Side-chain changes in a minibinder against a Streptomyces flavin reductase

A tryptophan in a long loop was the most distinctive residue of this site on the flavin reductase from Streptomyces, a surface of small nonpolar patches, acidic side chains and accessible backbone.

The target had this sequence: MIRTARMRARNRMRMAGADGIKHLTTRTPTGVVTAFDAEARPWGATCVFIASVTHDPPTVLVTLSGASPTAGAALTVGEFALNVLPRGARATTELFASEAPDAFDRIDWTVPRDATGPHLHVDAQAVANCTILGHAFHGEQITFVAEVCRVLLKPTLLCGWLTASGDAA

The 82-residue minibinder began as: MEVVEKEIQGKLRLMMIDYDPRGRPKLVAAVLLMPDHPAFETARRFGRAADAGDVAEARRIYREGRARFPEVFAKFDNLRFD

A model of the two together, with the target as the first chain:
Amino acid sequence: MIRTARMRARNRMRMAGADGIKHLTTRTPTGVVTAFDAEARPWGATCVFIASVTHDPPTVLVTLSGASPTAGAALTVGEFALNVLPRGARATTELFASEAPDAFDRIDWTVPRDATGPHLHVDAQAVANCTILGHAFHGEQITFVAEVCRVLLKPTLLCGWLTASGDAA
Amino acid sequence: MEVVEKEIQGKLRLMMIDYDPRGRPKLVAAVLLMPDHPAFETARRFGRAADAGDVAEARRIYREGRARFPEVFAKFDNLRFD
């Protein structure tokens, strides 16, 4: 398996003129937490904050509004899915920020085997299945500490190959 | 229609999922059982049989569960075993 050789070749342009580039984003990606409640009702909420912590096993921190029904569902069942959205996914971000009661009638989603919540398999570029290890309330927010059990990556049609990167012919 | 079984930090979840013509899931029924619930082992056996496609075994366990733990197993009354 030649996994690292490709990444090294990609990094050869690192820092070319980089010191003046203040726009290199270190921002956390936008994500949507999805969960089933005890009655199998699907819930979703756009995250306030996401951080990944790499351990064996991998761990994420995810912050939601403390009043979120999605946070309540995830707490009750003990798991959620984290849907990492591509840059510019404004409609999906706003759909779940509003917590619209019909959100899951307005978006494509699926339930793969062993899913820890609904998967937004069309709109997300990655979905992480997460099991809650712990949580903390702080102010009006709740942060979950969760073990990542599985990550699904889809070859999104967010045309990275149109912008310079593809092996696509 | 399918039944999905999963253990979540010692809890047992069963979900019955149908799909609309566009392929979107419709969650028909679910239960979440704590590990000390009297129906836990019967529900786990049911879920595993259904997940494996063992229709005869799943039906037999469903009938057992429906008689002994109706509040849990009545949620799956719409399941077709044919």
């Amino acid at each position: 398996m030649i996994r690292t050789a490709r990444m090294r070749a990609r990094n050869r342009m690192r820092m070319a003129g980089a010191d003046g580039i203040k726009h290199l984003t270190t921002r956390t990606p936008t994500g949507v937490v999805t969960a089933f409640d005890a009655e199998a009702r699907p819930w979703g909420a756009t995250c306030v904050f996401i951080a990944s912590v790499t351990h064996d096993p991998p761990t994420v921190l995810v912050t939601l509004s403390g009043a979120s029904p999605t946070a309540g569902a995830a707490l009750t069942v003990g798991e959620f899915a984290l849907n990492v959205l591509p840059r510019g996914a404004r409609a999906t971000t706003e759909l779940f920020a509003s917590e619209a009661p019909d959100a899951f009638d307005r978006i494509d989603w699926t339930v793969p085997r062993d899913a820890t919540g609904p998967h937004l398999h069309v709109d997300a570029q990655a979905v992480a299945n997460c099991t809650i290890l712990g949580h903390a309330f702080h102010g009006e927010q709740i942060t979950f500490v969760a073990e990542v059990c599985r990550v699904l990556l889809k070859p999104t049609l967010l045309c990275g190959w149109l912008t310079a990167s593809g092996d696509a012919a | 229609m399918e039944v999905v079984e999963k253990e979540i930090q010692g809890k047992l979840r069963l979900m019955m999922i149908d799909y609309d013509p566009r392929g979107r899931p419709k969650l028909v029924a679910a239960v979440l059982l704590m590990p000390d619930h009297p129906a836990f082992e019967t529900a786990r056996r049911f879920g595993r049989a259904a997940d494996a496609g063992d229709v005869a075994e799943a039906r037999r366990i469903y009938r057992e569960g429906r008689a002994r733990f109706p509040e849990v197993f009545a949620k799956f009354d719409n399941l077709r075993f044919d």

All structures and effects came from comparing computed models of the complex, and none was measured. Each step made one change to the incumbent, the best design up to that point.

Introducing K6I into the binder's first strand decreased its predicted affinity. The lysine had rested against target D114 and hydrogen-bonded to its backbone, whereas the variant could not be placed reliably. Isoleucine has no side-chain donor, which may explain the loss.

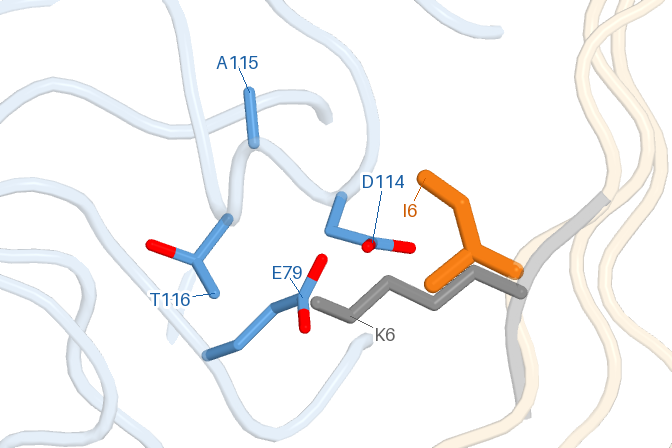
K6I is overlaid on the earlier pose near target E79, D114 and A115, with the old side chain gray, the new orange and target residues blue. Throughout, dashed lines are the polar contacts of just the one model drawn; the text goes by what most predictions agree on, which may be fewer bonds.

The variant P25L, in the third strand, gave a predicted loss of affinity. Proline had lain against target W109 and V111, and with leucine the binding mode became uncertain. Both residues are nonpolar, so the compact shape of the ring probably mattered.

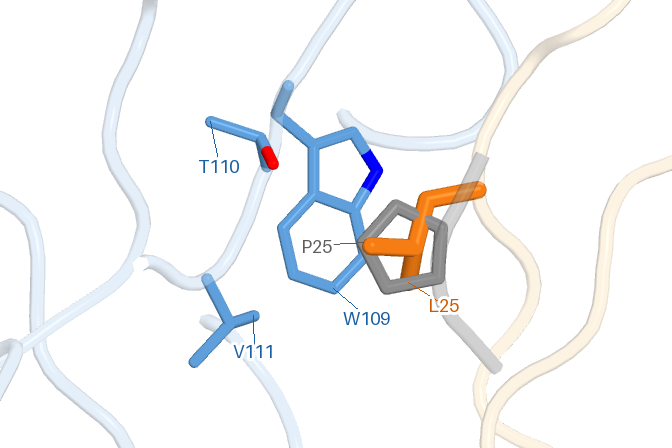
P25L is shown beside target W109, T110 and V111.

As for R13N, in the second strand, the binder ended up binding worse in the model. Arginine had formed a salt bridge with target E79 and a hydrogen bond to the A115 backbone. Asparagine, neutral and probably too short to reach either, yielded no dependable complex.

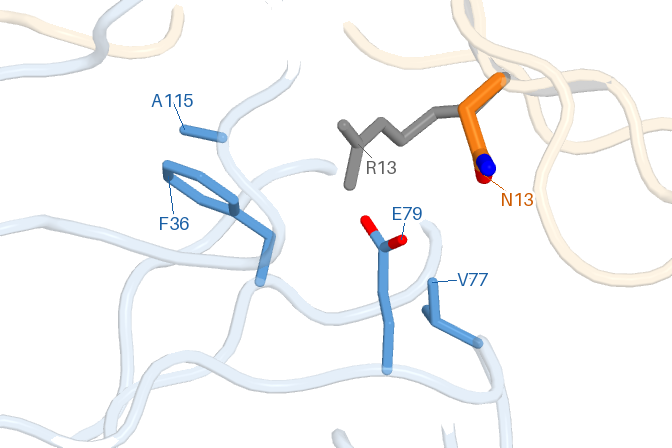
R13N is overlaid on the earlier pose near target E79 and A115.

L32V, in the third strand, seemed to hurt predicted binding. Leucine had only grazed target A38 and V77, yet valine left the binder without a clear placement. Reduced reach was a possible cause, although such faint contacts explained little.

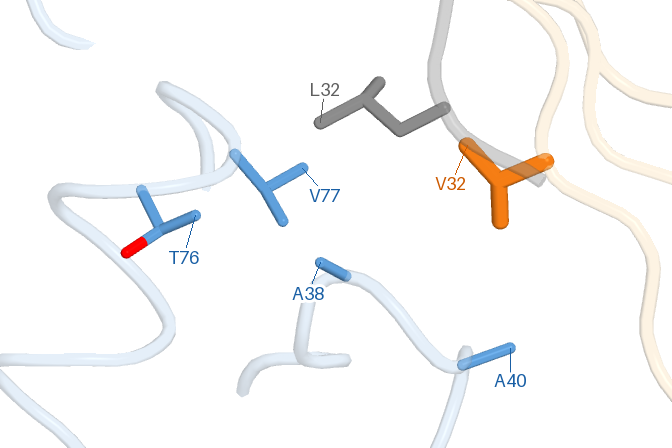
L32V is shown with target A38, A40 and V77.

The change A30E, also in the third strand, counted as a setback for modelled binding. Alanine had sat against target A40, and no convincing arrangement emerged for glutamate. Its bulk, or its charge near target D37 and E39, may have interfered.

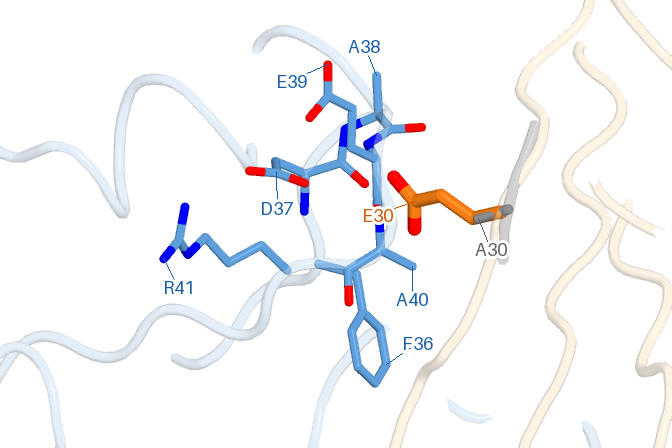
A30E is overlaid on the earlier pose near target D37, E39 and A40.

Introducing I8N into the first strand lowered the expected affinity. Isoleucine had covered target V77 and E79, while the variant's position was unresolved. A polar amide presumably made a poor partner for the valine and the glutamate's carbon stem. The starting design remained the incumbent.

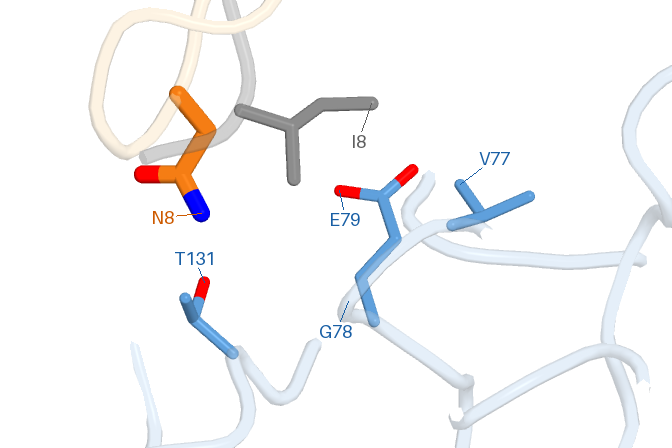
I8N is overlaid on the earlier pose near target V77, G78 and E79.

The variant R24K, in the third strand, gave a predicted gain in affinity. Arginine had bonded to the backbone of target D105 and paired with D108. Lysine gave up that salt bridge but hydrogen-bonded to the backbones of both D105 and I107, and binder L27 gained contact with target W109. Its compact ammonium group may have fitted the loop's carbonyls better. K24 was carried forward.

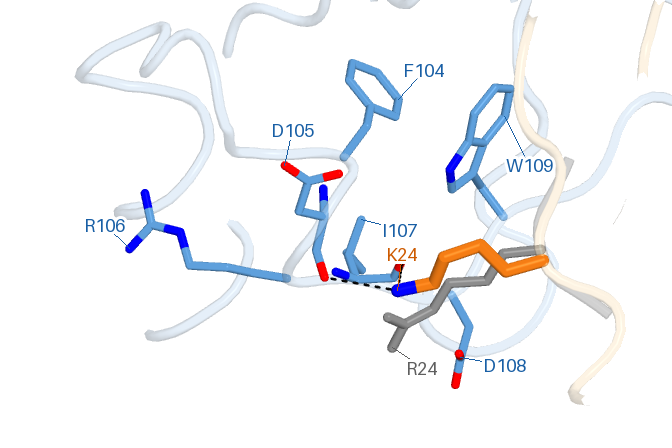
R24K is shown with target D105, I107, D108 and W109.

As for A30R, the binder was predicted to bind worse than the new incumbent. Alanine had nestled against target E39 and A40, and arginine produced no trustworthy complex. Since long side chains of either charge had now lost here, crowding was a likelier cause than the sign of the charge.

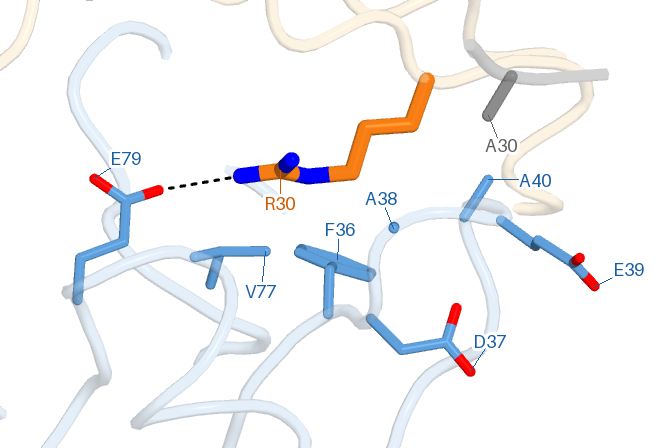
A30R is shown beside target D37, E39 and A40.

V28T, in the third strand, appeared to help computed binding and joined the incumbent. Threonine keeps valine's branched, strand-favoring shape while replacing a methyl with a hydroxyl. Neither residue touched the target consistently, so the contacts did not explain the gain.

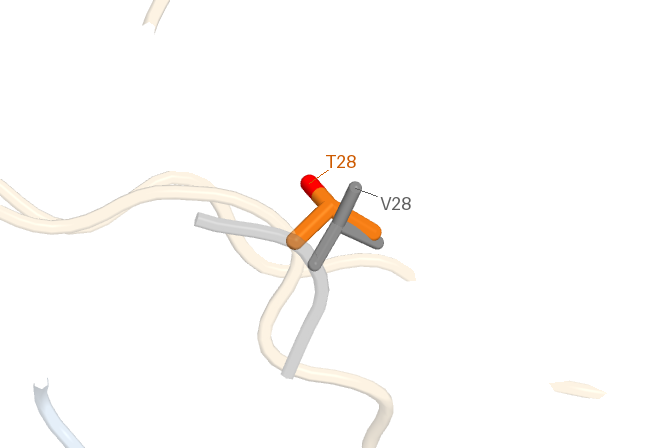
V28T is shown with no target residue near enough to draw.

The change R13V amounted to a large setback for predicted binding. The arginine had still been paired with target E79, and the valine variant found no reliable position. A short hydrocarbon could supply neither charge nor hydrogen bonds, which probably accounted for the loss.

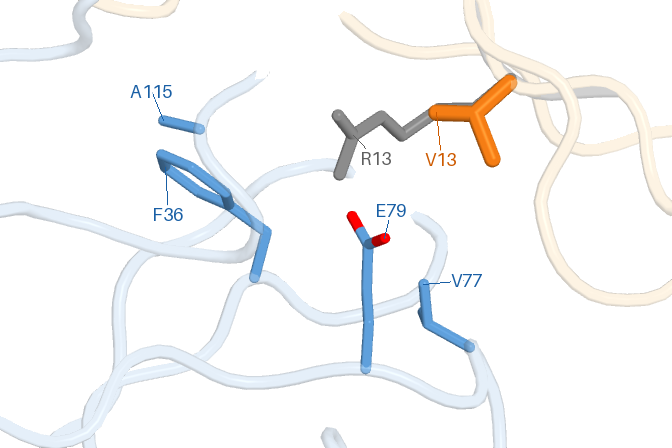
R13V is overlaid on the earlier pose near target F36, V77 and E79.

Introducing R13W sharply decreased the modelled affinity. The salt bridge to target E79 was again forfeited, and no clear binding mode remained. With small polar, small nonpolar and large aromatic replacements all losing, the position apparently needed a long, flexible, positively charged donor.

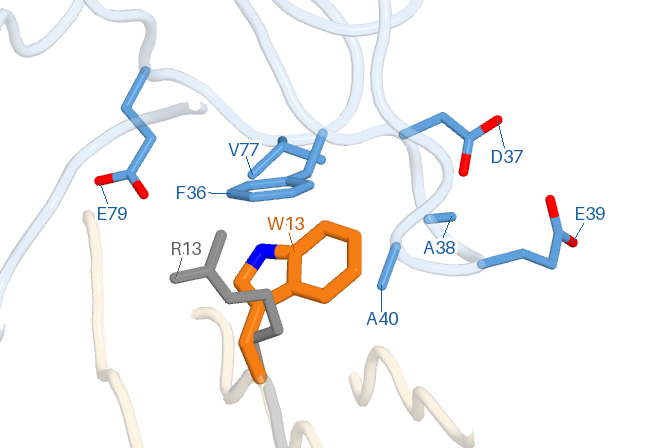
R13W is overlaid on the earlier pose near target F36, D37, A38 and E79.

The variant K24N showed a loss of predicted affinity. In the incumbent, lysine had hydrogen-bonded to the backbone of target I107, whereas asparagine merely brushed I107, D108 and W109. An amide can donate hydrogen bonds too, but this one probably fell short of the loop.

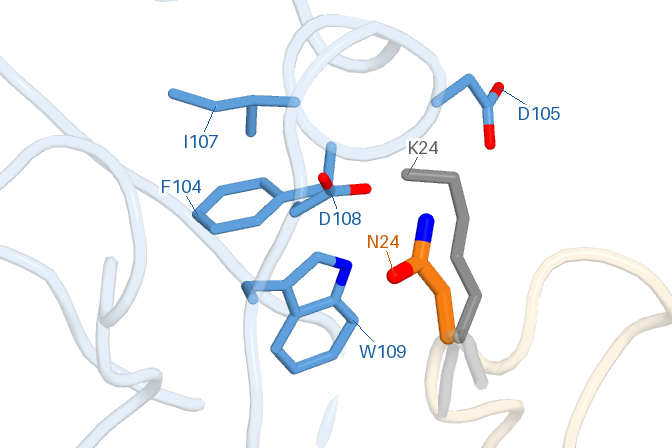
K24N is shown with target I107, D108 and W109.

As for Q9F, in the loop after the first strand, the binder ended up binding far worse in the model. Glutamine had leaned on target T131 and bonded to the I132 backbone. Phenylalanine left the complex ill defined, perhaps because a rigid, nonpolar ring could not stand in for a flexible amide.

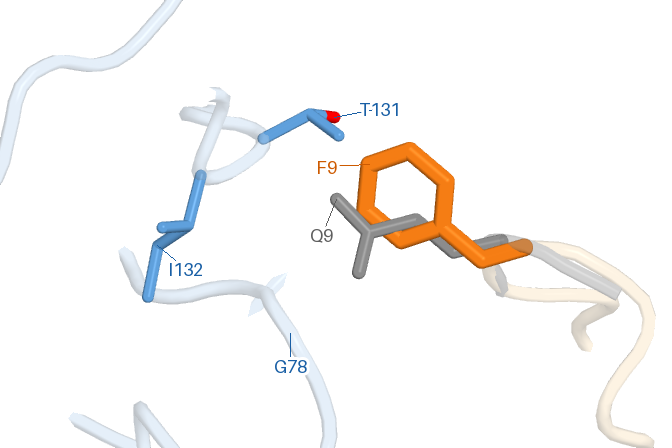
Q9F is shown beside target G78, T131 and I132.

P25M seemed to hurt predicted binding severely. Proline had by then spanned target W109, T110 and V111, and the methionine variant could not be positioned with confidence. As with leucine, a longer nonpolar chain apparently could not replace the ring's close fit or its restraint on the backbone.

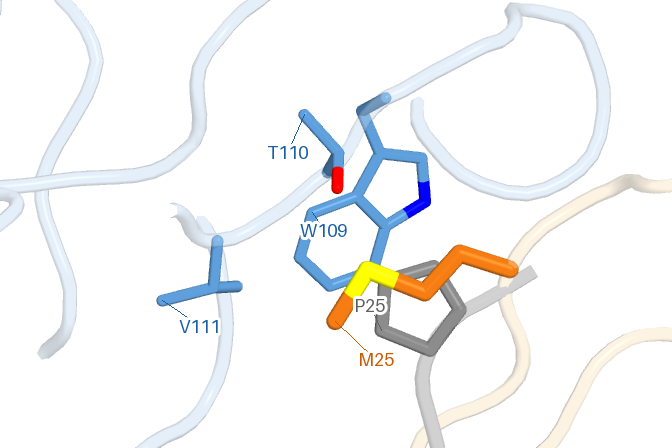
P25M is shown with target W109, T110 and V111.

The change D51L, in the binder's first helix, counted as a large win for predicted binding and was kept. Aspartate had formed a salt bridge with target R113, while leucine made no lasting target contact. Elsewhere, binder R13 gained hydrogen bonds to the backbones of target D37 and A38, and binder Y19 gained one to target T110. In exchange, binder K6 lost its bond to target D114, Q9 its contact with target T131, and R13 its pairing with target E79. The benefit therefore seemed indirect, possibly because releasing one ion pair let the strands settle differently.

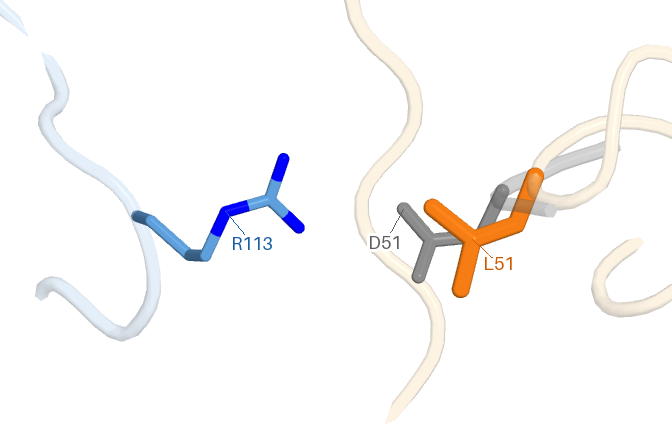
D51L is shown with target R113.

Introducing L27R into the third strand greatly decreased the computed affinity. Leucine had pressed against target F36 and A40, whereas arginine held no stable contact. Binder T28 gained a bond to the target A40 backbone, but binder K11 lost its hold on target V77, as did P25 on target V111. A charge at this nonpolar patch probably unsettled the wider interface.

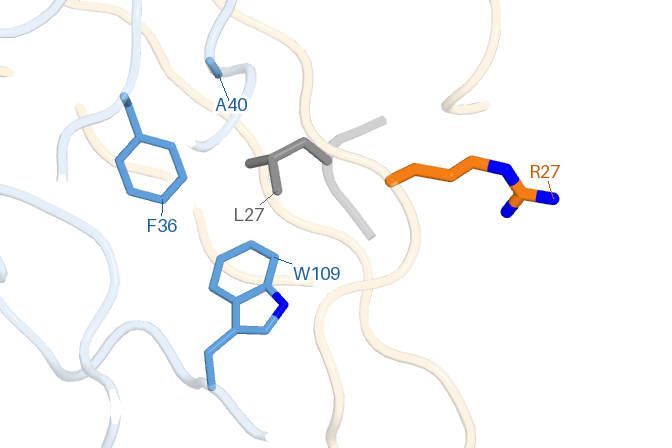
L27R is shown beside target F36, A40 and W109.

The variant L32K gave a large predicted loss of affinity. In the incumbent, leucine had come to rest against target A38 and V77, and with lysine no credible placement was found. Together with the valine result, this suggested a need for both reach and a nonpolar tip.

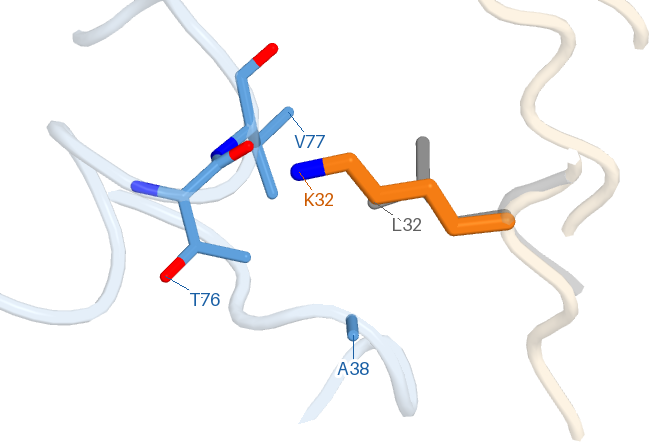
L32K is overlaid on the earlier pose near target A38, T76 and V77.

The best design of the series combined R24K, V28T and D51L. It ranked far above the start in predicted binding, and its interface was modelled with confidence.

Its sequence was: MEVVEKEIQGKLRLMMIDYDPRGKPKLTAAVLLMPDHPAFETARRFGRAALAGDVAEARRIYREGRARFPEVFAKFDNLRFD

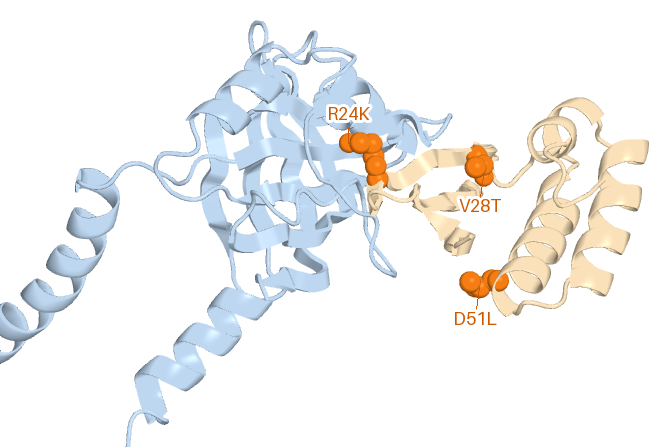
The whole final complex is shown with the target pale blue, the binder pale orange and the side chains that differ from the start as orange spheres.

Overall, the predictions favored a binder whose strands laid well-sized nonpolar side chains on the target's small patches: I8 on target V77 to E79, L27 on F36 and A40, L32 on A38 and V77, a small A30 on A40, and the P25 ring on W109 to V111. Around these they favored long hydrogen-bond donors, with binder K6 reaching target E79 and A115, Q9 the I132 backbone, R13 the D37 and A38 backbones, and K24 those of F104 and I107. Binder K11, M15, I17 and Y19 also made contacts but were never varied.

Away from direct contact, the models preferred threonine at binder position 28 and leucine at 51, even at the cost of a salt bridge. They disfavored shortening the donors or making them aromatic, enlarging A30, replacing P25, trimming L32, and placing polar or charged groups on the target's nonpolar patches.